Designing a minibinder against a Micrococcales acyltransferase

The target is an acyltransferase from Micrococcales, possibly a single domain of the enzyme. Its site consists mainly of short strands and loops at the N-terminus.

Target sequence: MHVLAGLQLSGHADVVLGEGVFVNVDCFIDAQADVTIGDHVSLGDHVRLISSTHRDGSSRKRAGALTGRPVSIGSGTWIGSGTTVLPGVNVGAGCVIAAGSMVTEDCEPDSLYAGVPARLKRRLT

Starting binder, 91 residues: MKLNPRKLLRFVKEARKELRKAGVKSGKRTFTYILDDSDPSKTVEDEVDYLESGAMISTFTFKDGDDSFTLRIEVDEDGNQISAQLSKNPN

Predicted starting complex, target first:
């Protein structure tokens, strides 16, 4: 396992890092709910895995009660530099997530996703 | 490697409580905790830096294969966590 400088953790739920995981510089894991990273996942620099959110509040304070939705990254996936994965997202195994993506929904395995919001671009073999 | 931050934070808070009860004003201490009550041989060492303000820094060291890692947890003077950073130890 390789963890480069600047990995910050928040929250108190479990964080699981699989075998052979690579974490590049200045990543952030927010574990308001469990965050699970499968074996041989590679995180580019400045990747954010976010499990915390708020319930909708009124116009007096939009950020309502703090809540958590777990995040999982399937084994062998490569998350490109500067990508954010939002609460409750499951990224399938063997994915490539292009740099600078905003992953708002689950990613099917063995697939390339890119963009803001991230969309399926093609299947991988 | 599985990190259980809630359990580790409980250890930090208990160590801080013991230091305050003992009247310690500041300084470095080492604590050893049992991670799993069903297996007392599974322990972790916490190098504590207790500050005069009541804030504290805990540095947990653990292994994953041939690698060694440090989880650094900082708590404020009320015992609330304000940071946690995971680092790979040099080797």

Every statement about binding here rests on a prediction, and structures and outcomes alike are computed rather than measured. Initially, the binder's first and sixth strands form backbone hydrogen bonds with the site, while its first helix meets target His12. Substitutions are always in the binder, and each mutant is compared with its parent, the best design so far.

1. Introduced together, Lys2 to Asn and Ala84 to Phe give a predicted affinity that is compromised. Lys2 forms a salt bridge with target Asp14, which neutral Asn cannot, and Phe adds bulk where Ala84 meets target Leu9. Either could explain why the mutant has no reliable placement.

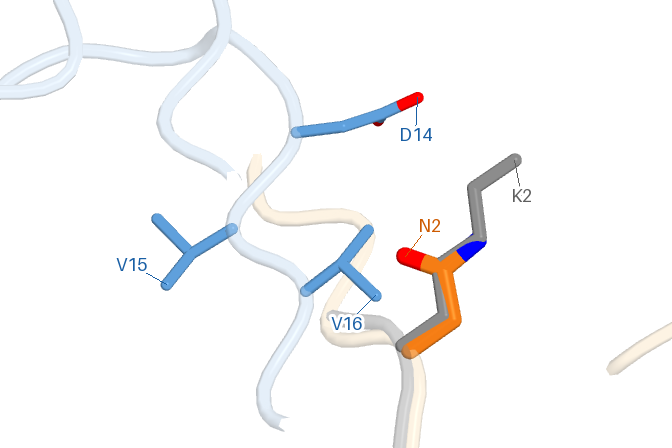
Lys2 to Asn near target Asp14 and Val16, with the old side chain gray, the new one orange and target residues blue. These views use one predicted model apiece and draw its polar contacts as dashes; some don't hold up in repeat predictions, and the text doesn't count them.

2. Checked in silico, Leu3 to Arg with Leu9 to Asp looks like a downgrade. The parent's Leu3 pairs its backbone with target Val15, and its Leu9 rests against target His12. The mutant's position is uncertain, perhaps because charges are costly in these nonpolar places.

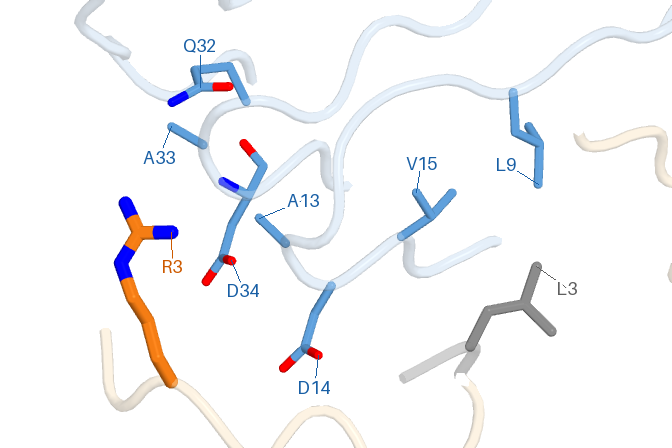
Leu3 to Arg, overlaid on the parent's pose, near target Leu9, Asp14 and Val15.

3. With Leu3 to Ile and Val12 to Ile, predicted binding surpasses the parent's. Ile3 keeps the backbone bond to target Val15, and binder residue 12 makes no lasting target contact before or after. Binder Pro5 and Phe69 lose contact with target Ala13 and Val3, respectively, so the contacts do not explain the gain. This mutant becomes the parent.

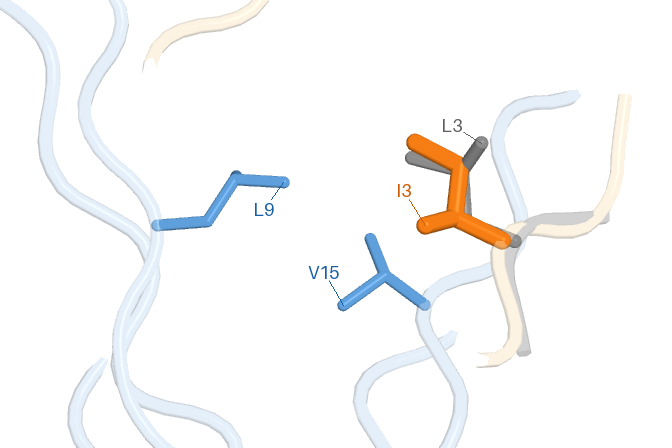
Leu3 to Ile beside target Leu9 and Val15.

4. Gln85 to Val and Lys88 to Tyr give a computed affinity that is severely compromised. Gln85 hydrogen-bonds to target Gln8, whereas Val only grazes it. Tyr88 lies against target His2 and Val3 but gives up the lysine's bond to the backbone of target Met1. The added packing apparently cannot repay these polar losses.

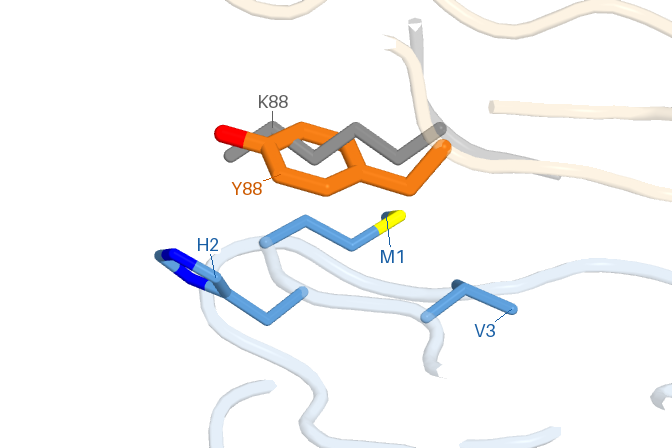
Lys88 to Tyr beside target Met1, His2 and Val3.

5. Leu9 to Tyr with Leu71 to Phe looks, in the model, like a step down. Tyr9 retains contact with target His12, and Phe71 presses against target Leu9, which Leu71 hardly reaches. However, binder Ala84 loses its packing with that leucine, and Gln85 leaves target Gln8. The larger rings may disturb the sixth strand.

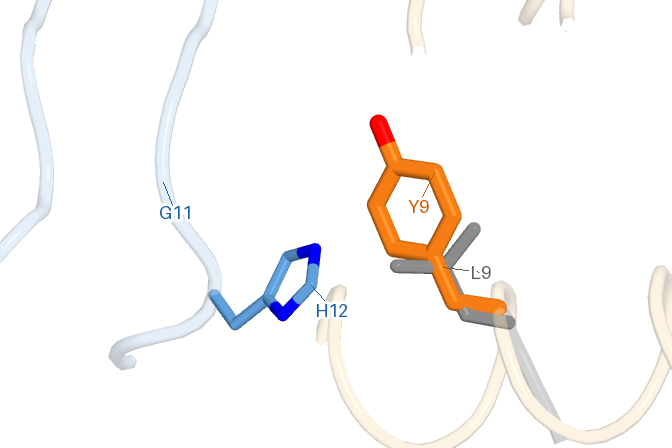
Leu9 to Tyr near target Gly11 and His12.

6. For Met1 to Thr with Phe69 to Met, predicted binding trails the parent's by far, and the docking is uncertain. Both original side chains touch the target's Met1, and binder Met1 also pairs its backbone with target Leu17. Shortening one and removing the other's ring may weaken a shared hydrophobic patch.

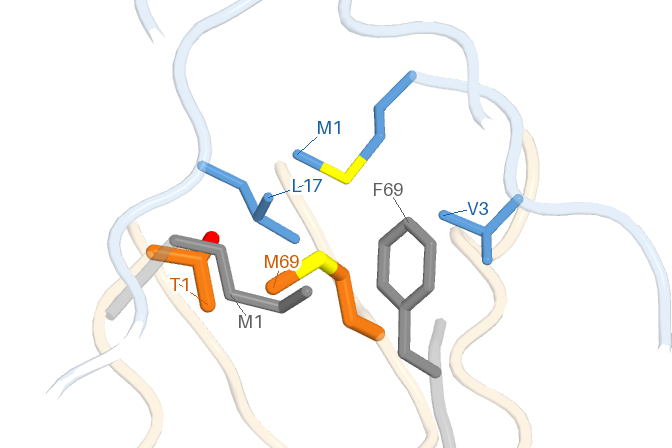
Met1 to Thr and Phe69 to Met around target Met1, Val3 and Leu17.

7. Combining Ile3 to Ser, Ala84 to Val, Gln85 to Tyr and Leu86 to Phe sharply lowers the predicted affinity. The parent's backbone at 3, 84 and 86 bonds to target Val15, Leu9 and Leu7, respectively. No dependable complex emerges, and with both strands altered, no single substitution can be blamed.

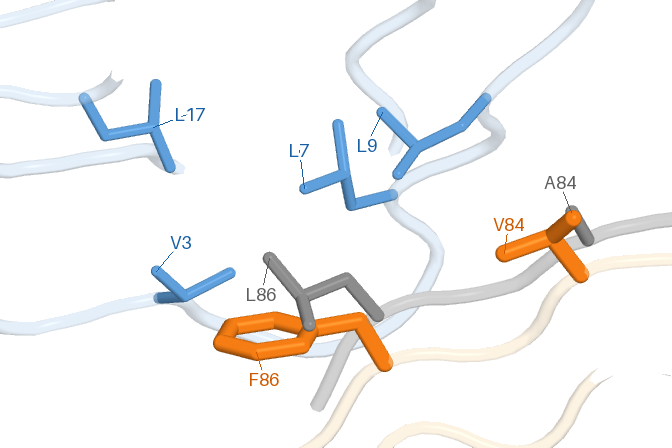
Leu86 to Phe and Ala84 to Val near target Leu7 and Leu9.

8. Tested computationally, Asn4 to Ser, Thr43 to Ile, Ala84 to Ser and Gln85 to Ser look like a wash. Ser84 preserves alanine's contacts with target Leu9, and residue 43 stays off the interface. Ser85 loses the bond to target Gln8, but Ser4 gains one to target Asp14 and binder Ile3 reaches target Leu9, possibly compensating. The parent is retained.

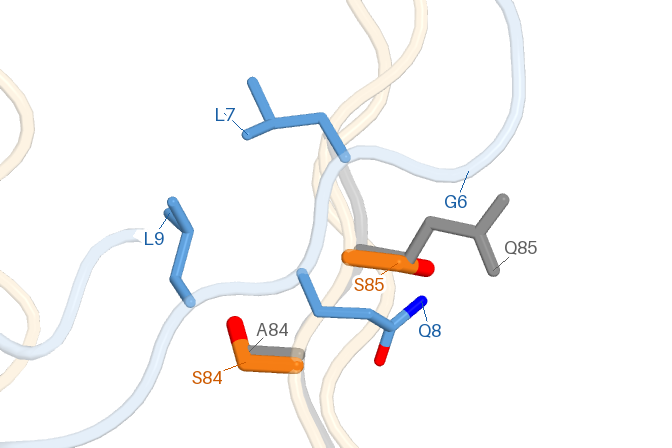
Ala84 to Ser and Gln85 to Ser along target Gly6 to Leu9.

9. With Pro5 to Ser and Lys88 to Ile, modelled binding falls far behind the parent's, and the binder cannot be placed with confidence. Ser offers less nonpolar surface than Pro to target His12, and the Ile side chain cannot hydrogen-bond to the backbone of target Met1. Either change could matter.

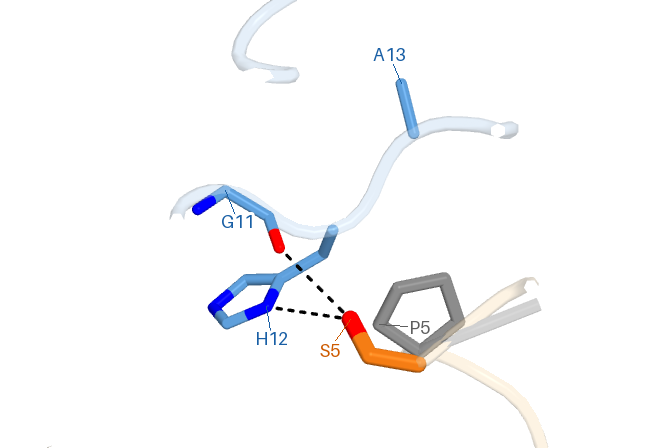
Pro5 to Ser beside target Gly11, His12 and Ala13.

10. Introduced alone, Ala84 to Val gives a predicted affinity that is greatly reduced. Val keeps the backbone bond and packing with target Leu9, yet neighboring Gln85 loses its hold on target Gln8. Since Ser is tolerated in mutant 8, the likely problem is branched bulk in a tight space.

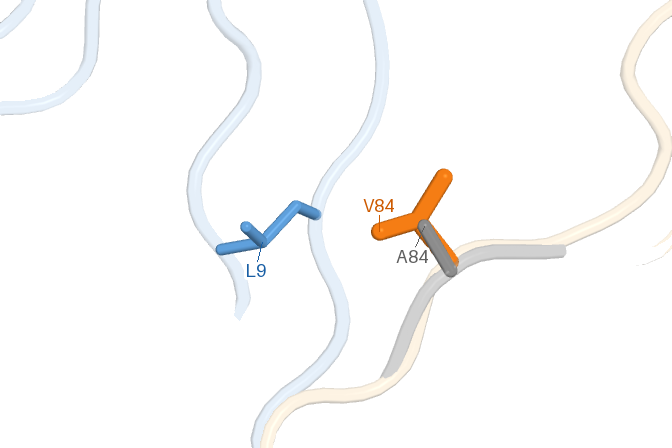
Ala84 to Val against target Leu9.

11. In silico, Leu9 to Ala, Phe69 to Leu, Ala84 to Lys and Leu86 to Phe amount to a major downgrade. The first pair shrinks side chains touching target His12 and Met1, while the second enlarges those facing target Leu9 and Leu7. Gaps and crowding may both contribute to the unresolved binding mode.

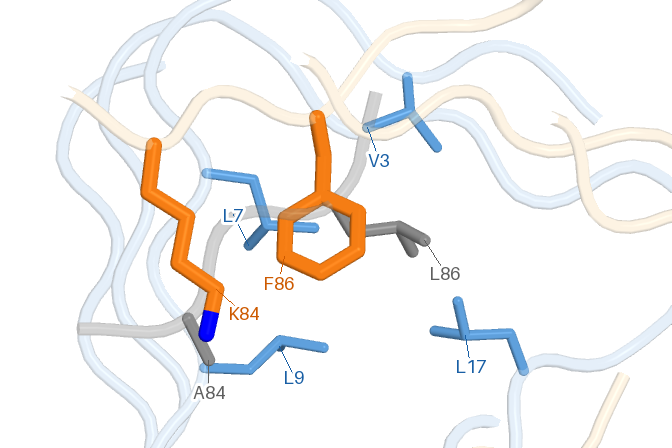
Leu86 to Phe and Ala84 to Lys near target Leu7 and Leu9.

12. With Lys2 to Phe, Pro5 to Ala, Leu9 to Trp and Gln85 to Thr, predicted binding trails the parent's. Ala5 and Trp9 still touch target His12, and Thr85 still bonds to target Gln8. Phe2 covers target Asp14 and Val16 but forfeits the salt bridge. That loss may matter, although the backbone of Ala5 now bonds to Asp14, and binder Arg6 gains salt bridges to target Asp14 and Asp34.

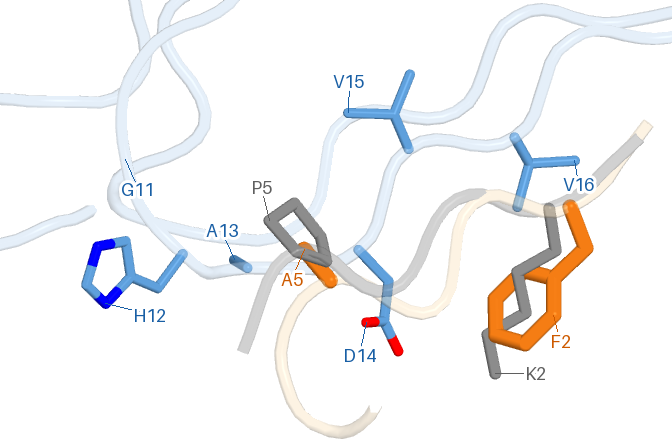
Lys2 to Phe and Pro5 to Ala along target Gly11 to Val16.

13. Pro5 to Leu gives a computed affinity that is improved. Leu keeps the contact with target His12, and binder Gln81 gains a hydrogen bond to the backbone of target Gly11. The longer hydrophobic side chain probably seats the helix better against this loop. Leu5 is carried forward.

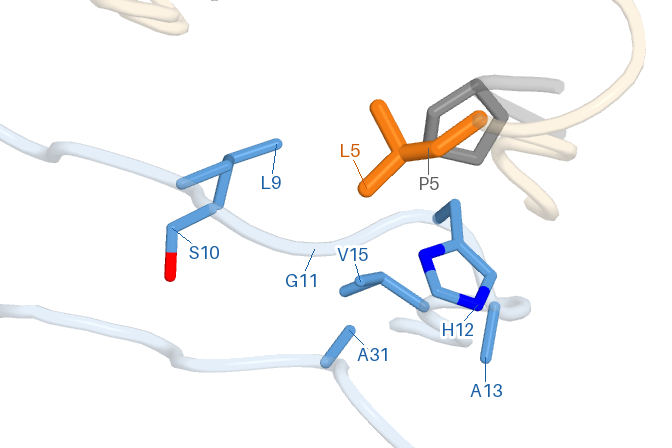
Leu5 in place of Pro5 near target Leu9, Gly11 and His12.

14. Checked in the model, Leu86 to Gly looks like a downgrade. Leu86 both touches target Leu7 and pairs with its backbone. Gly86 bonds instead to the backbone of target Val3, in a different binding arrangement, suggesting that the leucine helps hold the strand in register.

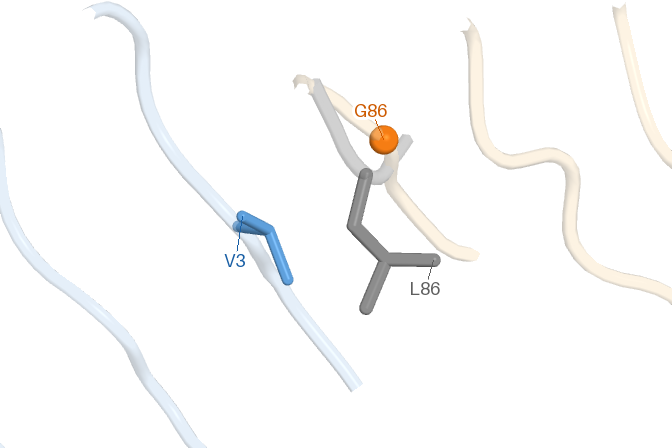
Leu86 to Gly near target Val3, with the old binder overlaid on the new pose.

15. With Lys2 to Arg, Asn4 to Pro, Gln85 to Tyr and Ser87 to Thr, predicted binding exceeds the parent's. Arg2 preserves the salt bridge to target Asp14. Tyr85 keeps a hydrogen bond to target Gln8 and extends its packing to target Gly6, while binder Ile3 gains contact with target Leu9. Pro4, like Asn, only brushes target Asp14, and residue 87 makes no stable target contact. The credit cannot be divided, and all four enter the new parent.

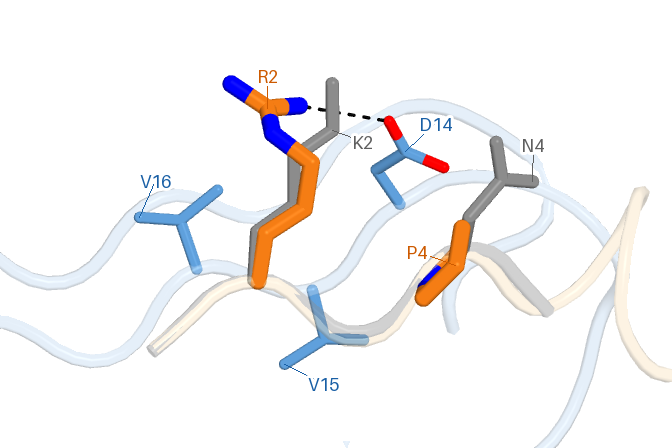
Lys2 to Arg and Asn4 to Pro beside target Asp14, Val15 and Val16.

16. Reverting Ile3 to Leu gives a predicted affinity that is conserved. The backbone bond to target Val15 persists, side-chain contact shifts from target Leu9 to Val15, and binder Lys88 gains a bond to target His2. Either isomer appears to suit this background, and Ile3 stays.

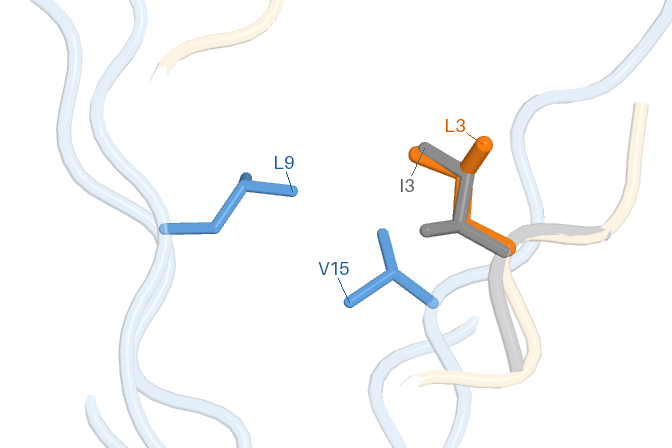
Ile3 to Leu near target Leu9 and Val15.

17. Computationally, Ile3 to Asn looks like a steep downgrade, with no trustworthy placement. Ile3 sits by target Leu9 and Val15, whose side chains offer an amide no hydrogen-bond partners. As Asn is close to Leu in size, polarity is the likelier cause.

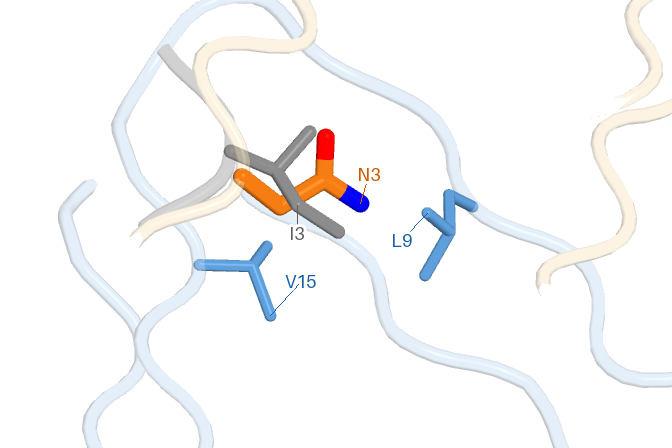
Ile3 to Asn near target Leu9 and Val15.

18. Predicted binding by the Leu86 to Arg mutant falls well short of the parent's. A long, charged side chain replaces the hydrophobic partner of target Leu7, and the complex becomes uncertain. This nonpolar surface probably cannot offset the cost of burying a charge.

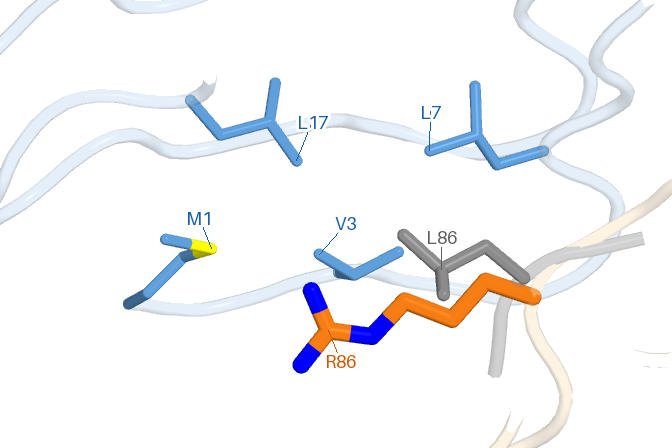
Leu86 to Arg, overlaid on the parent's pose, near target Met1, Val3, Leu7 and Leu17.

19. Arg6 to Lys leaves the predicted affinity about the same. Lys loses arginine's side-chain hydrogen bond and packing with target His12 but keeps the backbone bond, which may be the more important interaction. The parent keeps Arg6.

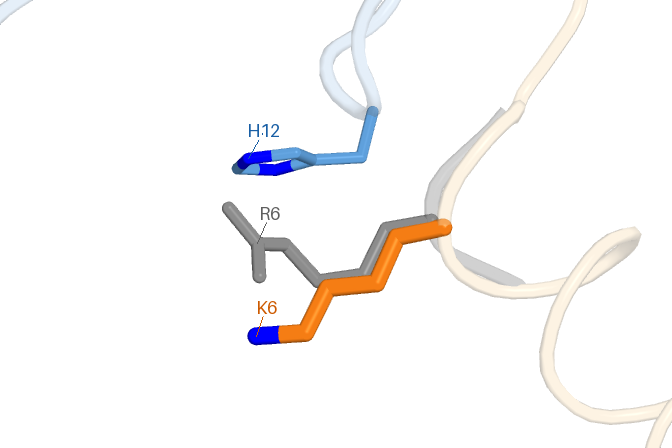
Arg6 to Lys beside target His12.

The best design overall is mutant 15, whose confidently modelled interface is predicted to bind far better than the starting one. It carries Arg2, Ile3, Pro4, Leu5, Ile12, Tyr85 and Thr87.

Final sequence: MRIPLRKLLRFIKEARKELRKAGVKSGKRTFTYILDDSDPSKTVEDEVDYLESGAMISTFTFKDGDDSFTLRIEVDEDGNQISAYLTKNPN

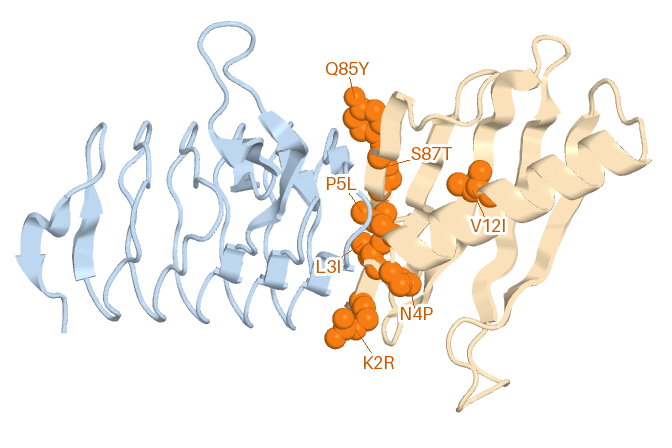
The final complex, with the target pale blue, the binder pale orange and side chains that differ from the start as orange spheres.

The predictions favor a binder that pairs its backbone with the target through positions 1, 3, 6, 84 and 86, supported by well-fitted hydrophobic side chains. The clearest preferences are Ile or Leu at 3, Leu at 5 against target His12, a small residue at 84 and Leu at 86 against target Leu7. Position 6 accepts Arg or Lys.

Less certainly, because these positions change only alongside others, the predictions favor a positive charge at 2 for target Asp14, Tyr at 85 for target Gln8, and Lys at 88 for the backbone of target Met1. The same caution applies to keeping the binder's nonpolar Met1, Leu9 and Phe69. They argue against polar residues at 3, anything as bulky as Val at 84, and Gly or Arg at 86.